The starting design is an antibody Fv that sits across a helical face of a WXG100 family type VII secretion target, with both its heavy chain (HC) and light chain (LC) making contact.

Target: MAMLGADVEALRNLGTRLTNGSTEIQNQKNQLSRALDGVEWRGNDADQFRNEWQSNHLPALERVARALEEAGKHASRNAQQQEDASRG

Starting design: VH: QVQLQQPGSELVRPGASVKLSCKASGYQISLYFVHWVKQRPGQGLEWIGNIYSLLGLLNYNEKFKRKATLTVDTSSNTAYMELSSLTSEDSAVYFCTVGELAYWGQGTSVTVSS VL: DVVMTQTPLSLPVSLGDQASISCRSSQSLLDSNGETYLHWYLQKPGQSPKLLIYKVSNRLSGVPDRFSGSGSGTDFTLKISRVEAEDLGVYFCSQSGVSHDTFGGGTKLEIK

Predicted complex (target, then binder):
């Protein structure tokens, strides 16, 4: 199977998409937090929702974003290593 | 909440091997690079290696290539590090961590004594 | 290996002071993708390290805004605008952008 050149470029593209995806999740997470902070919503239900957002949803989104960043970094490095090996 | 569970301590004899566990809760460990980090008392942190079991990827710090062996058991959602041919230099706290070293286990204190 | 050098080794402060910790790398931490993978951790006695700042200046969720990071290339700084008792401990910088991860030797933030 003659996949080396196409595999390198596809792997590099995947790395970029993963890194960009991570950045987008971080941006959306921050925008949603600001929207929640800015809304006039008070009482026990509002306090409970804000606590769930802070304690559960934010950490989950951040964890996914960090996993995507790490995978993207690894994919980009693997693509570069394969390109370097091909050049000898 | 994301958790990595490690046993608190292991007492082992010189020359033996020990297999340290790191159990993930709340997510599938195979989807993350699992890193292992050594800290001797009063000293800094040393990166040992990582494993990404979904694709079978292994990376070791050259310093630890003949000392450590990393595996993952997907069915139990547990990462393992086996340390071989133990000496007093291996007495340390060993952490597992995921998410580009954002989320850490509490560490296992390994004591090598005769 | 990329050597990470922290200064000072010990930083005595009074509560409410500003604290500043320096980290220098033996080579540029700017990755080919344009990112700089320089991170800051706090470790309290008997605990695992806790990530505070990733990629130079980004606070992890739940980290107070009195923590800020800055720098580029080989020179980086962590600042704490008003030190509180919960901030005491050992601070580490690390890099994950060049070769395998390496850590600074630590800076102990303590009450003078």
């Amino acid at each position: 199977m003659a996949m080396l050149g196409a595999d390198v470029e596809a792997l590099r593209n995947l790395g970029t998409r993963l890194t960009n995806g991570s950045t987008e999740i971080q941006n959306q997470k921050n925008q949603l937090s600001r929207a929640l902070d800015g809304v006039e919503w008070r009482g026990n239900d509002a306090d409970q929702f804000r606590n769930e957002w802070q304690s559960n949803h934010l950490p989950a989104l951040e964890r996914v974003a960090r996993a995507l960043e790490e995978a993207g970094k690894h994919a980009s490095r693997n693509a570069q290593q394969q390109e370097d090996a091909s050049r000898g | 909440q994301v958790q990595l569970q490690q046993p608190g301590s292991e007492l082992v004899r010189p020359g033996a091997s020990v297999k340290l566990s790191c159990k993930a809760s709340g997510y599938q460990i195979s989807l993350y690079f699992v890193h292992w980090v050594k800290q001797r008392p009063g000293q800094g942190l040393e990166w040992i290696g990582n494993i990404y079991s979904l694709l079978g990827l292994l990376n070791y710090n050259e310093k630890f290539k003949r000392k450590a062996t990393l595996t993952v058991d997907t069915s139990s959602n547990t990462a393992y590090m086996e340390l071989s041919s133990l000496t007093s230099e291996d007495s340390a706290v060993y952490f597992c961590t995921v998410g580009e070293l954002a989320y850490w286990g509490q560490g296992t204190s390994v004591t090598v004594s005769s | 290996d990329v050597v990470m050098t922290q200064t000072p080794l010990s930083l005595p402060v009074s509560l409410g002071d500003q604290a500043s910790i320096s980290c220098r790398s033996s080579q540029s931490l700017l990755d080919s993708n344009g990112e700089t993978y320089l991170h800051w951790y706090l470790q309290k006695p008997g605990q695992s390290p806790k990530l505070l700042i990733y990629k130079v200046s980004n606070r992890l969720s739940g980290v107070p805004d009195r923590f800020s990071g800055s720098g580029s290339g080989t020179d980086f700084t962590l600042k704490i605008s008003r030190v509180e008792a919960e901030d005491l401990g050992v601070y580490f910088c690390s890099q994950s952008g060049v070769s395998h991860d390496t850590f600074g030797g630590g800076t102990k933030l303590e009450i003078k």

All structures and binding outcomes here are computed predictions, not measurements. Numbering runs sequentially along each chain, and residues without an HC or LC prefix belong to the target.

The site is highly charged. HC Tyr32 and HC Tyr103 lie against Arg63, HC Phe33 covers Glu70 and His74, and HC Glu100 pairs with Lys73. LC Asp31 forms a salt bridge with Arg77, while LC Glu35, LC Tyr37 and LC Lys55 gather around Glu69.

## Step 1: Two tyrosines and an aspartate

Relative to the starting design, HC Y103N with LC D31E and LC Y54H is predicted to disfavor complex formation. HC Tyr103 had rested on Arg63 and Arg66 and hydrogen-bonded to the Arg63 backbone. LC Tyr54 had touched Arg66 and bonded to Gln26, and LC Asp31 had paired with Arg77. Smaller side chains may cover the arginines less well, but the variant cannot be placed reliably, and no single mutation can be blamed.

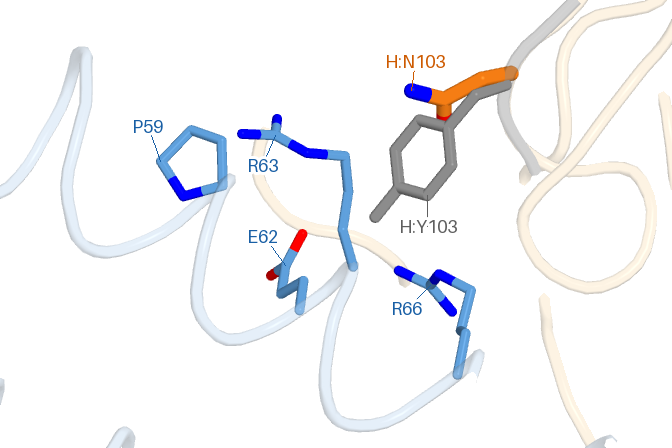
HC Y103N beside Pro59, Glu62, Arg63 and Arg66, with the old side chain gray, the new one orange and target residues blue. In every panel, a dashed line is a polar contact in that particular model; the discussion ignores those that don't recur across predictions.

## Step 2: Two acids

The HC L31E, LC S96D mutant is expected to bind less avidly than the working design, which is still the starting sequence. HC Leu31 had no steady contact, while LC Ser96 hydrogen-bonded to Lys73 and, through its backbone, to both Lys73 and Arg77. Acids look reasonable near these basic residues, and without a trustworthy pose the loss goes unexplained.

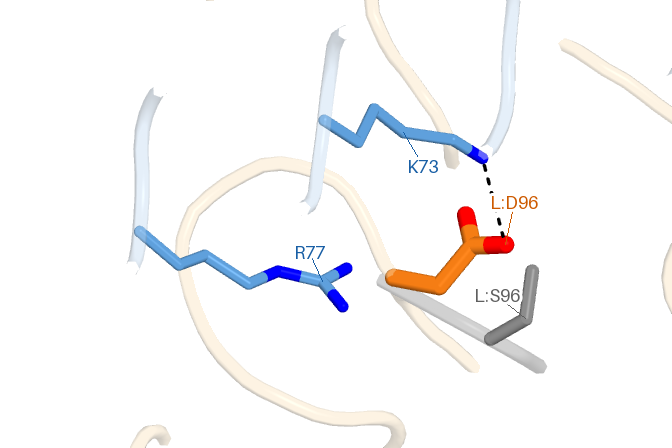
LC S96D with Lys73 and Arg77.

## Step 3: A serine in CDR-L2

The bottom line on LC S61N is that predicted binding is about the same. The serine bonded to Glu62 through both backbone and side chain, whereas the asparagine only grazes Lys29, Asn30, Leu58 and Glu62. The bond from LC Tyr54 to Gln26 also goes, suggesting that these polar contacts contribute little. The serine stays.

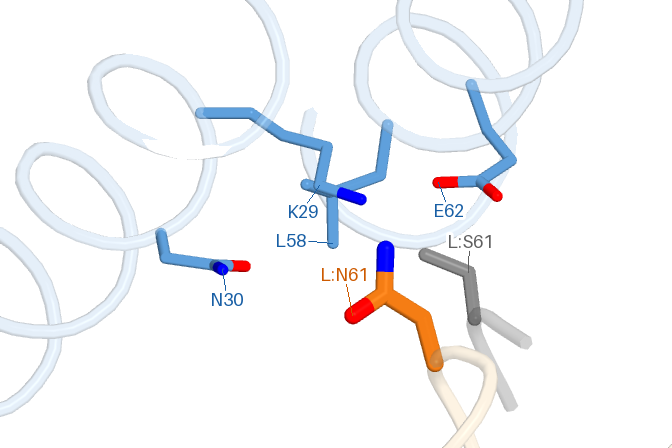
LC S61N among Lys29, Asn30, Leu58 and Glu62.

## Step 4: Changes across three loops

Against the working design, the variant with HC L31E, HC Y32F, LC E35K and LC S99Q wins on predicted affinity. LC Glu35 had put a negative charge beside Glu69. The lysine turns that repulsion into a salt bridge and adds hydrogen bonds to Thr23 and the Thr19 backbone, a plausible source of the gain, though it is not tested alone.

HC Phe32 still lies on Arg63 and Ala67 without the tyrosine's hydrogen bond, HC Glu31 brushes Ala67, and LC Gln99 has no steady partner. Some contacts with Gln26, Glu62 and Arg66 lapse elsewhere. All four mutations are carried forward.

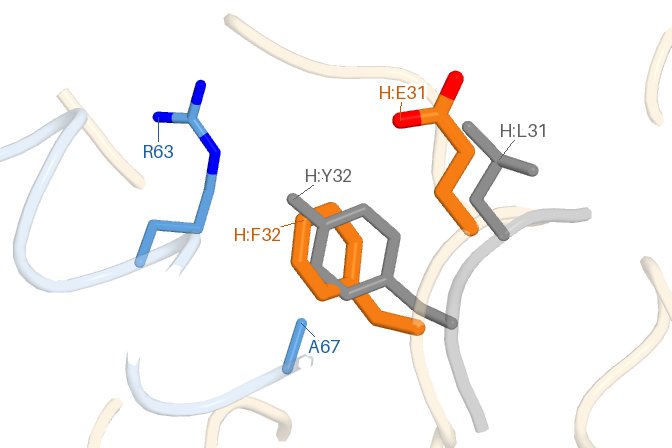
HC Y32F and HC L31E near Arg63 and Ala67.

## Step 5: CDR-L3 and CDR-H2

Modeling suggests that the binder gains affinity with HC L58T, LC S96D and LC G97T. LC Asp96 keeps the serine's backbone bonds and replaces its side-chain hydrogen bond to Lys73 with a salt bridge. LC Thr97 makes a backbone bond to Arg77, which the glycine by now only grazed. HC residue 58 has no steady contact either way, while LC Tyr54 regains Gln26 and LC Leu60 regains Glu62.

All three are kept. The working design now holds both mutations from step 2, so their effect appears to depend on the surrounding sequence.

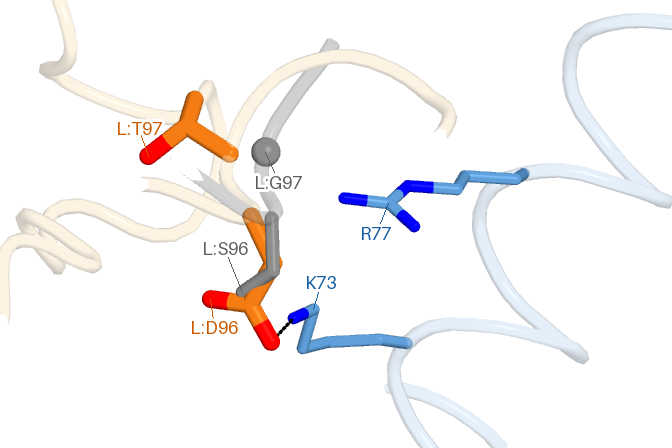
LC S96D and LC G97T with Lys73 and Arg77.

## Step 6: A tyrosine in CDR-H1

In the modeled complex, the HC Y27R variant binds far less favorably than the working design. HC Tyr27 had rested against Arg63, and the mutant has no dependable pose. The likely trouble is that it removes an aromatic surface and brings a positive charge close to another. The tyrosine is retained.

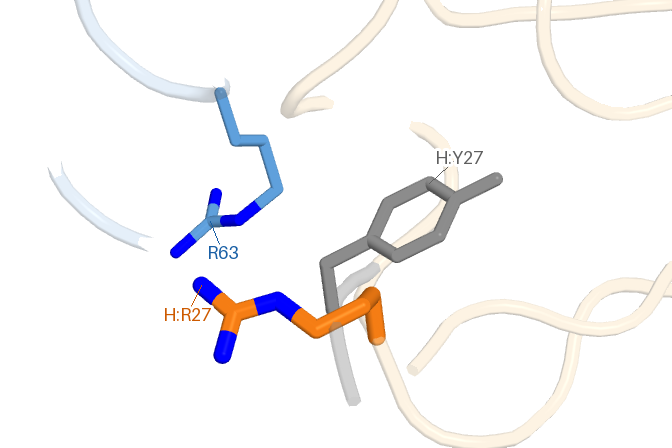
HC Y27R next to Arg63.

## Step 7: Three reversions and a glycine

Relative to the working design, combining HC F32Y, LC K35E, LC D96S and LC Q99G is predicted to disfavor binding. LC Glu35 again faces Glu69 with like charge, LC Ser96 gives up the salt bridge to Lys73, and HC Tyr32 keeps Ala67 but not Arg63. LC Gly99 only skims Arg77. HC Glu100 picks up Lys73, apparently without making up the difference. This fits a role for the two lost charge pairs, and the variant is dropped.

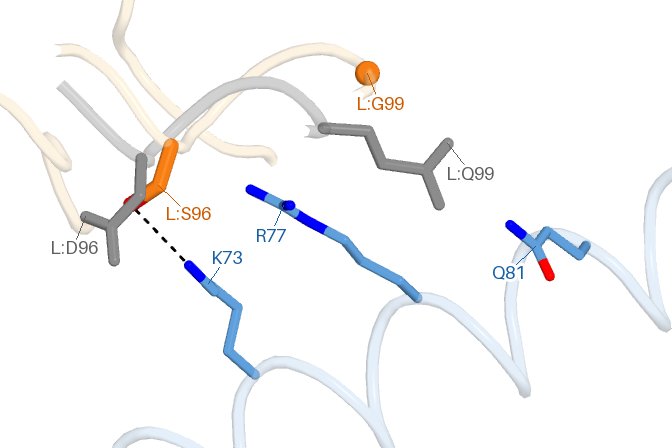
LC D96S and LC Q99G with Lys73, Arg77 and Gln81.

## Step 8: Across the light chain

The LC Y37E, LC L60F, LC Q99E mutant is expected to bind far less avidly than the working design. LC Tyr37 had hydrogen-bonded to Glu69 and lain against both it and Lys73. The glutamate pairs with Lys73 but crowds Glu69 with like charge, and LC Lys35 loses its Glu69 salt bridge and Thr23 bond. LC Phe60 meets Arg66 where the leucine met Glu62, and LC Glu99 hardly reaches Arg77. The disruption around Glu69 probably outweighs the salt bridges gained elsewhere. None of these is kept.

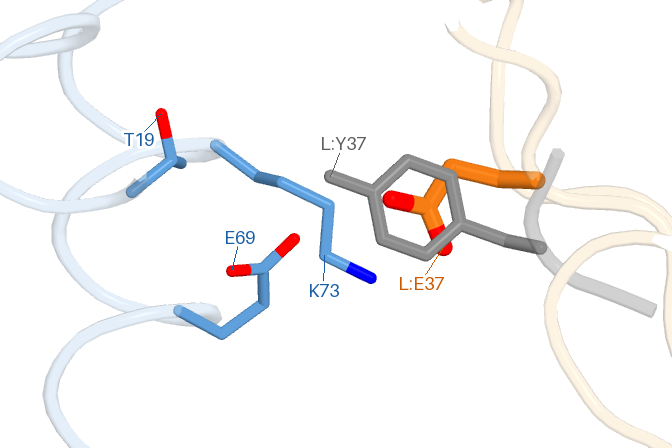
LC Y37E with Thr19, Glu69 and Lys73.

## Step 9: An arginine and a serine

For HC Y27R with LC T97S, the bottom line is much poorer predicted binding. The original residues contacted Arg63 and Arg77, respectively, and the new arrangement is too uncertain to read. HC Y27R was very costly alone, so this says little about the serine. The working design stands.

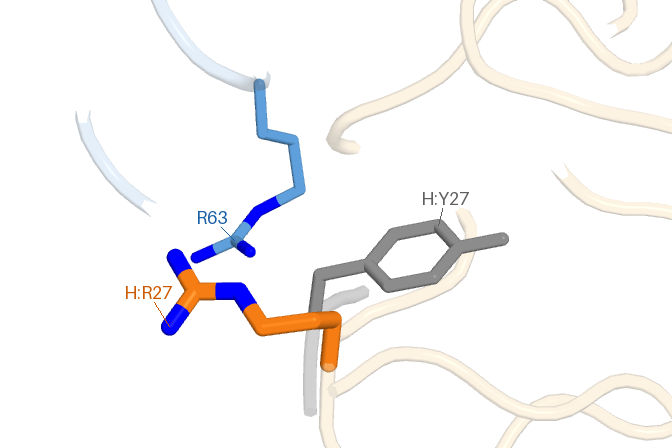
HC Y27R and the target's Arg63.

## Step 10: Two leucines

Against the working design, the HC F33L, HC G99L variant loses heavily on predicted affinity. HC Phe33 had covered Glu70 and His74, and HC Gly99 lay just within reach of Arg66 and Glu70. No convincing pose emerges. There may be no room for a side chain at the glycine, or a branched leucine may substitute poorly for the ring. Both are discarded.

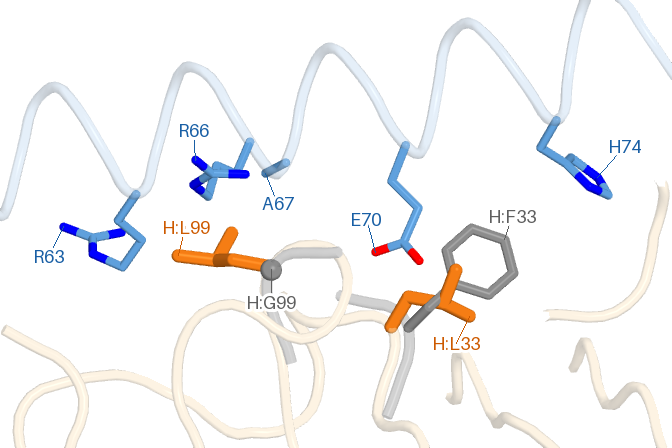
HC F33L and HC G99L laid onto the earlier design's pose, with Arg63, Arg66, Ala67, Glu70 and His74.

## Step 11: Heavy-chain charges and CDR-L3

Modeling suggests a large loss of affinity with HC F32E, HC E100S, HC Y103R and LC T97I. The mutations remove the rings lying on Arg63, Ala67 and Arg66, along with the salt bridge that HC Glu100 now makes to Arg66. LC Thr97 had bonded to Arg77 through its backbone. Lost packing and a new positive charge near Arg66 are reasonable suspects, though there is no reliable structure to check. The variant is set aside.

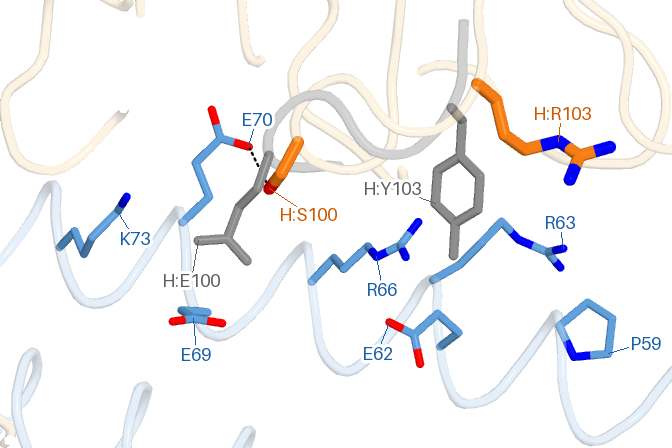
HC E100S and HC Y103R with target residues including Arg63, Arg66, Glu69 and Glu70.

## Step 12: Methionine in CDR-H1

In the modeled complex, the HC F33M variant binds about as favorably as the working design. Methionine covers Glu70 and His74 as phenylalanine does, which suggests that a flexible nonpolar side chain can stand in for the ring. The phenylalanine stays.

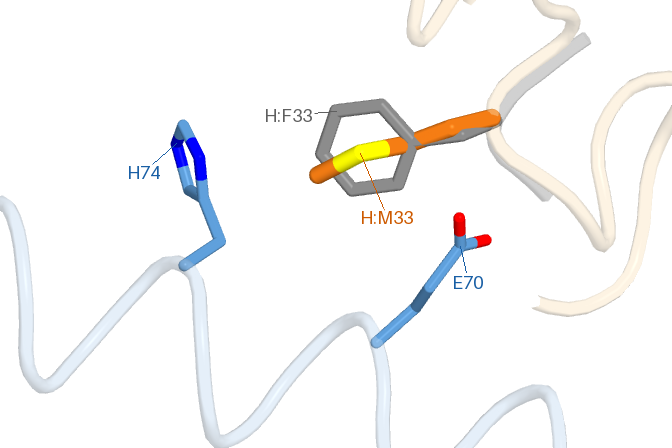
HC F33M against Glu70 and His74.

## Step 13: Two positions at the rim

Relative to the working design, HC S30T with LC Q99D is predicted to favor complex formation. HC residue 30 has no steady contact before or after, and LC Asp99 only brushes Arg77, much as the glutamine did. Elsewhere, HC Phe32 extends its packing to Arg66. Longer-range attraction between the aspartate and Arg77 may help, but the contacts do not settle the cause. Both mutations are carried forward.

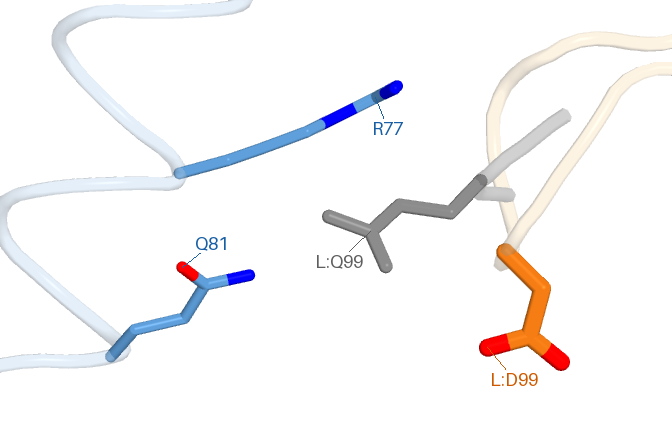
LC Q99D near Arg77 and Gln81.

## Step 14: Proline, alanine and two acid swaps

The mutant with HC F32P, HC E100D, LC L60A and LC D96E is expected to bind less avidly than the working design. HC Pro32 keeps Ala67 but loses Arg63 and Arg66, and neighboring HC Glu31 loses a salt bridge it had formed with Arg63. The shorter HC Asp100 pairs with Lys73 in place of Arg66 and sits near the like charge of Glu70. LC Glu96 still pairs with Lys73, and LC residue 60 remains marginal. Reduced contact with the two arginines may explain the loss, and the variant is dropped.

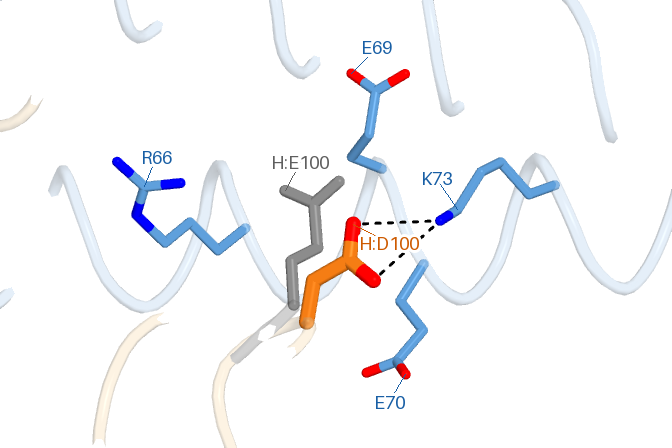
HC E100D among Arg66, Glu69, Glu70 and Lys73.

## Step 15: A leucine in CDR-H2

The bottom line on HC L57T is improved predicted binding. Both side chains rest against His74, so the contacts do not explain the gain. A smaller, more polar residue may simply suit the histidine better. The threonine is kept.

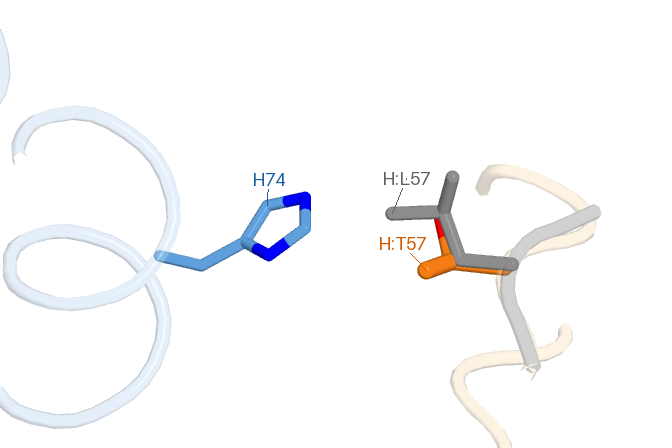
HC L57T beside His74.

## What this target wants

The design from step 15 is the best overall, predicted to bind far better than the start, with moderate confidence in its interface. It carries HC S30T, L31E, Y32F, L57T and L58T, together with LC E35K, S96D, G97T and S99D.

Final design: VH: QVQLQQPGSELVRPGASVKLSCKASGYQITEFFVHWVKQRPGQGLEWIGNIYSLLGTTNYNEKFKRKATLTVDTSSNTAYMELSSLTSEDSAVYFCTVGELAYWGQGTSVTVSS VL: DVVMTQTPLSLPVSLGDQASISCRSSQSLLDSNGKTYLHWYLQKPGQSPKLLIYKVSNRLSGVPDRFSGSGSGTDFTLKISRVEAEDLGVYFCSQDTVDHDTFGGGTKLEIK

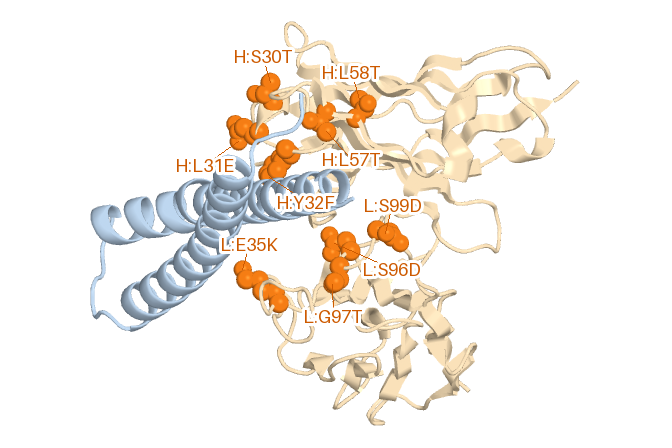
The final complex, with the target pale blue, the binder pale orange and side chains that differ from the start as orange spheres.

The predictions favor aromatic side chains at HC positions 27, 32 and 103 to cover Arg63 and Arg66, with glutamates at HC 31 and HC 100 pairing with those charges. Over Glu70 and His74, HC 33 accepts phenylalanine or methionine, and threonine is preferred to leucine at HC 57.

On the light chain, the favored designs meet Glu69 with LC Lys35, LC Lys55 and the hydroxyl of LC Tyr37. They meet Lys73 and Arg77 with LC Asp96, LC Asp31 and the CDR-L3 backbone. Most of these preferences come from grouped mutations or modeled contacts, so individual contributions remain uncertain.

The predictions argue most directly against arginine at HC 27. More tentatively, they disfavor light-chain acids beside Glu69, loss of the rings at HC 32 and HC 103, and leucines at HC 33 and HC 99 together. Because opposite charges sit side by side on this face, a new salt bridge is most promising where it brings no repulsion from the residue next door.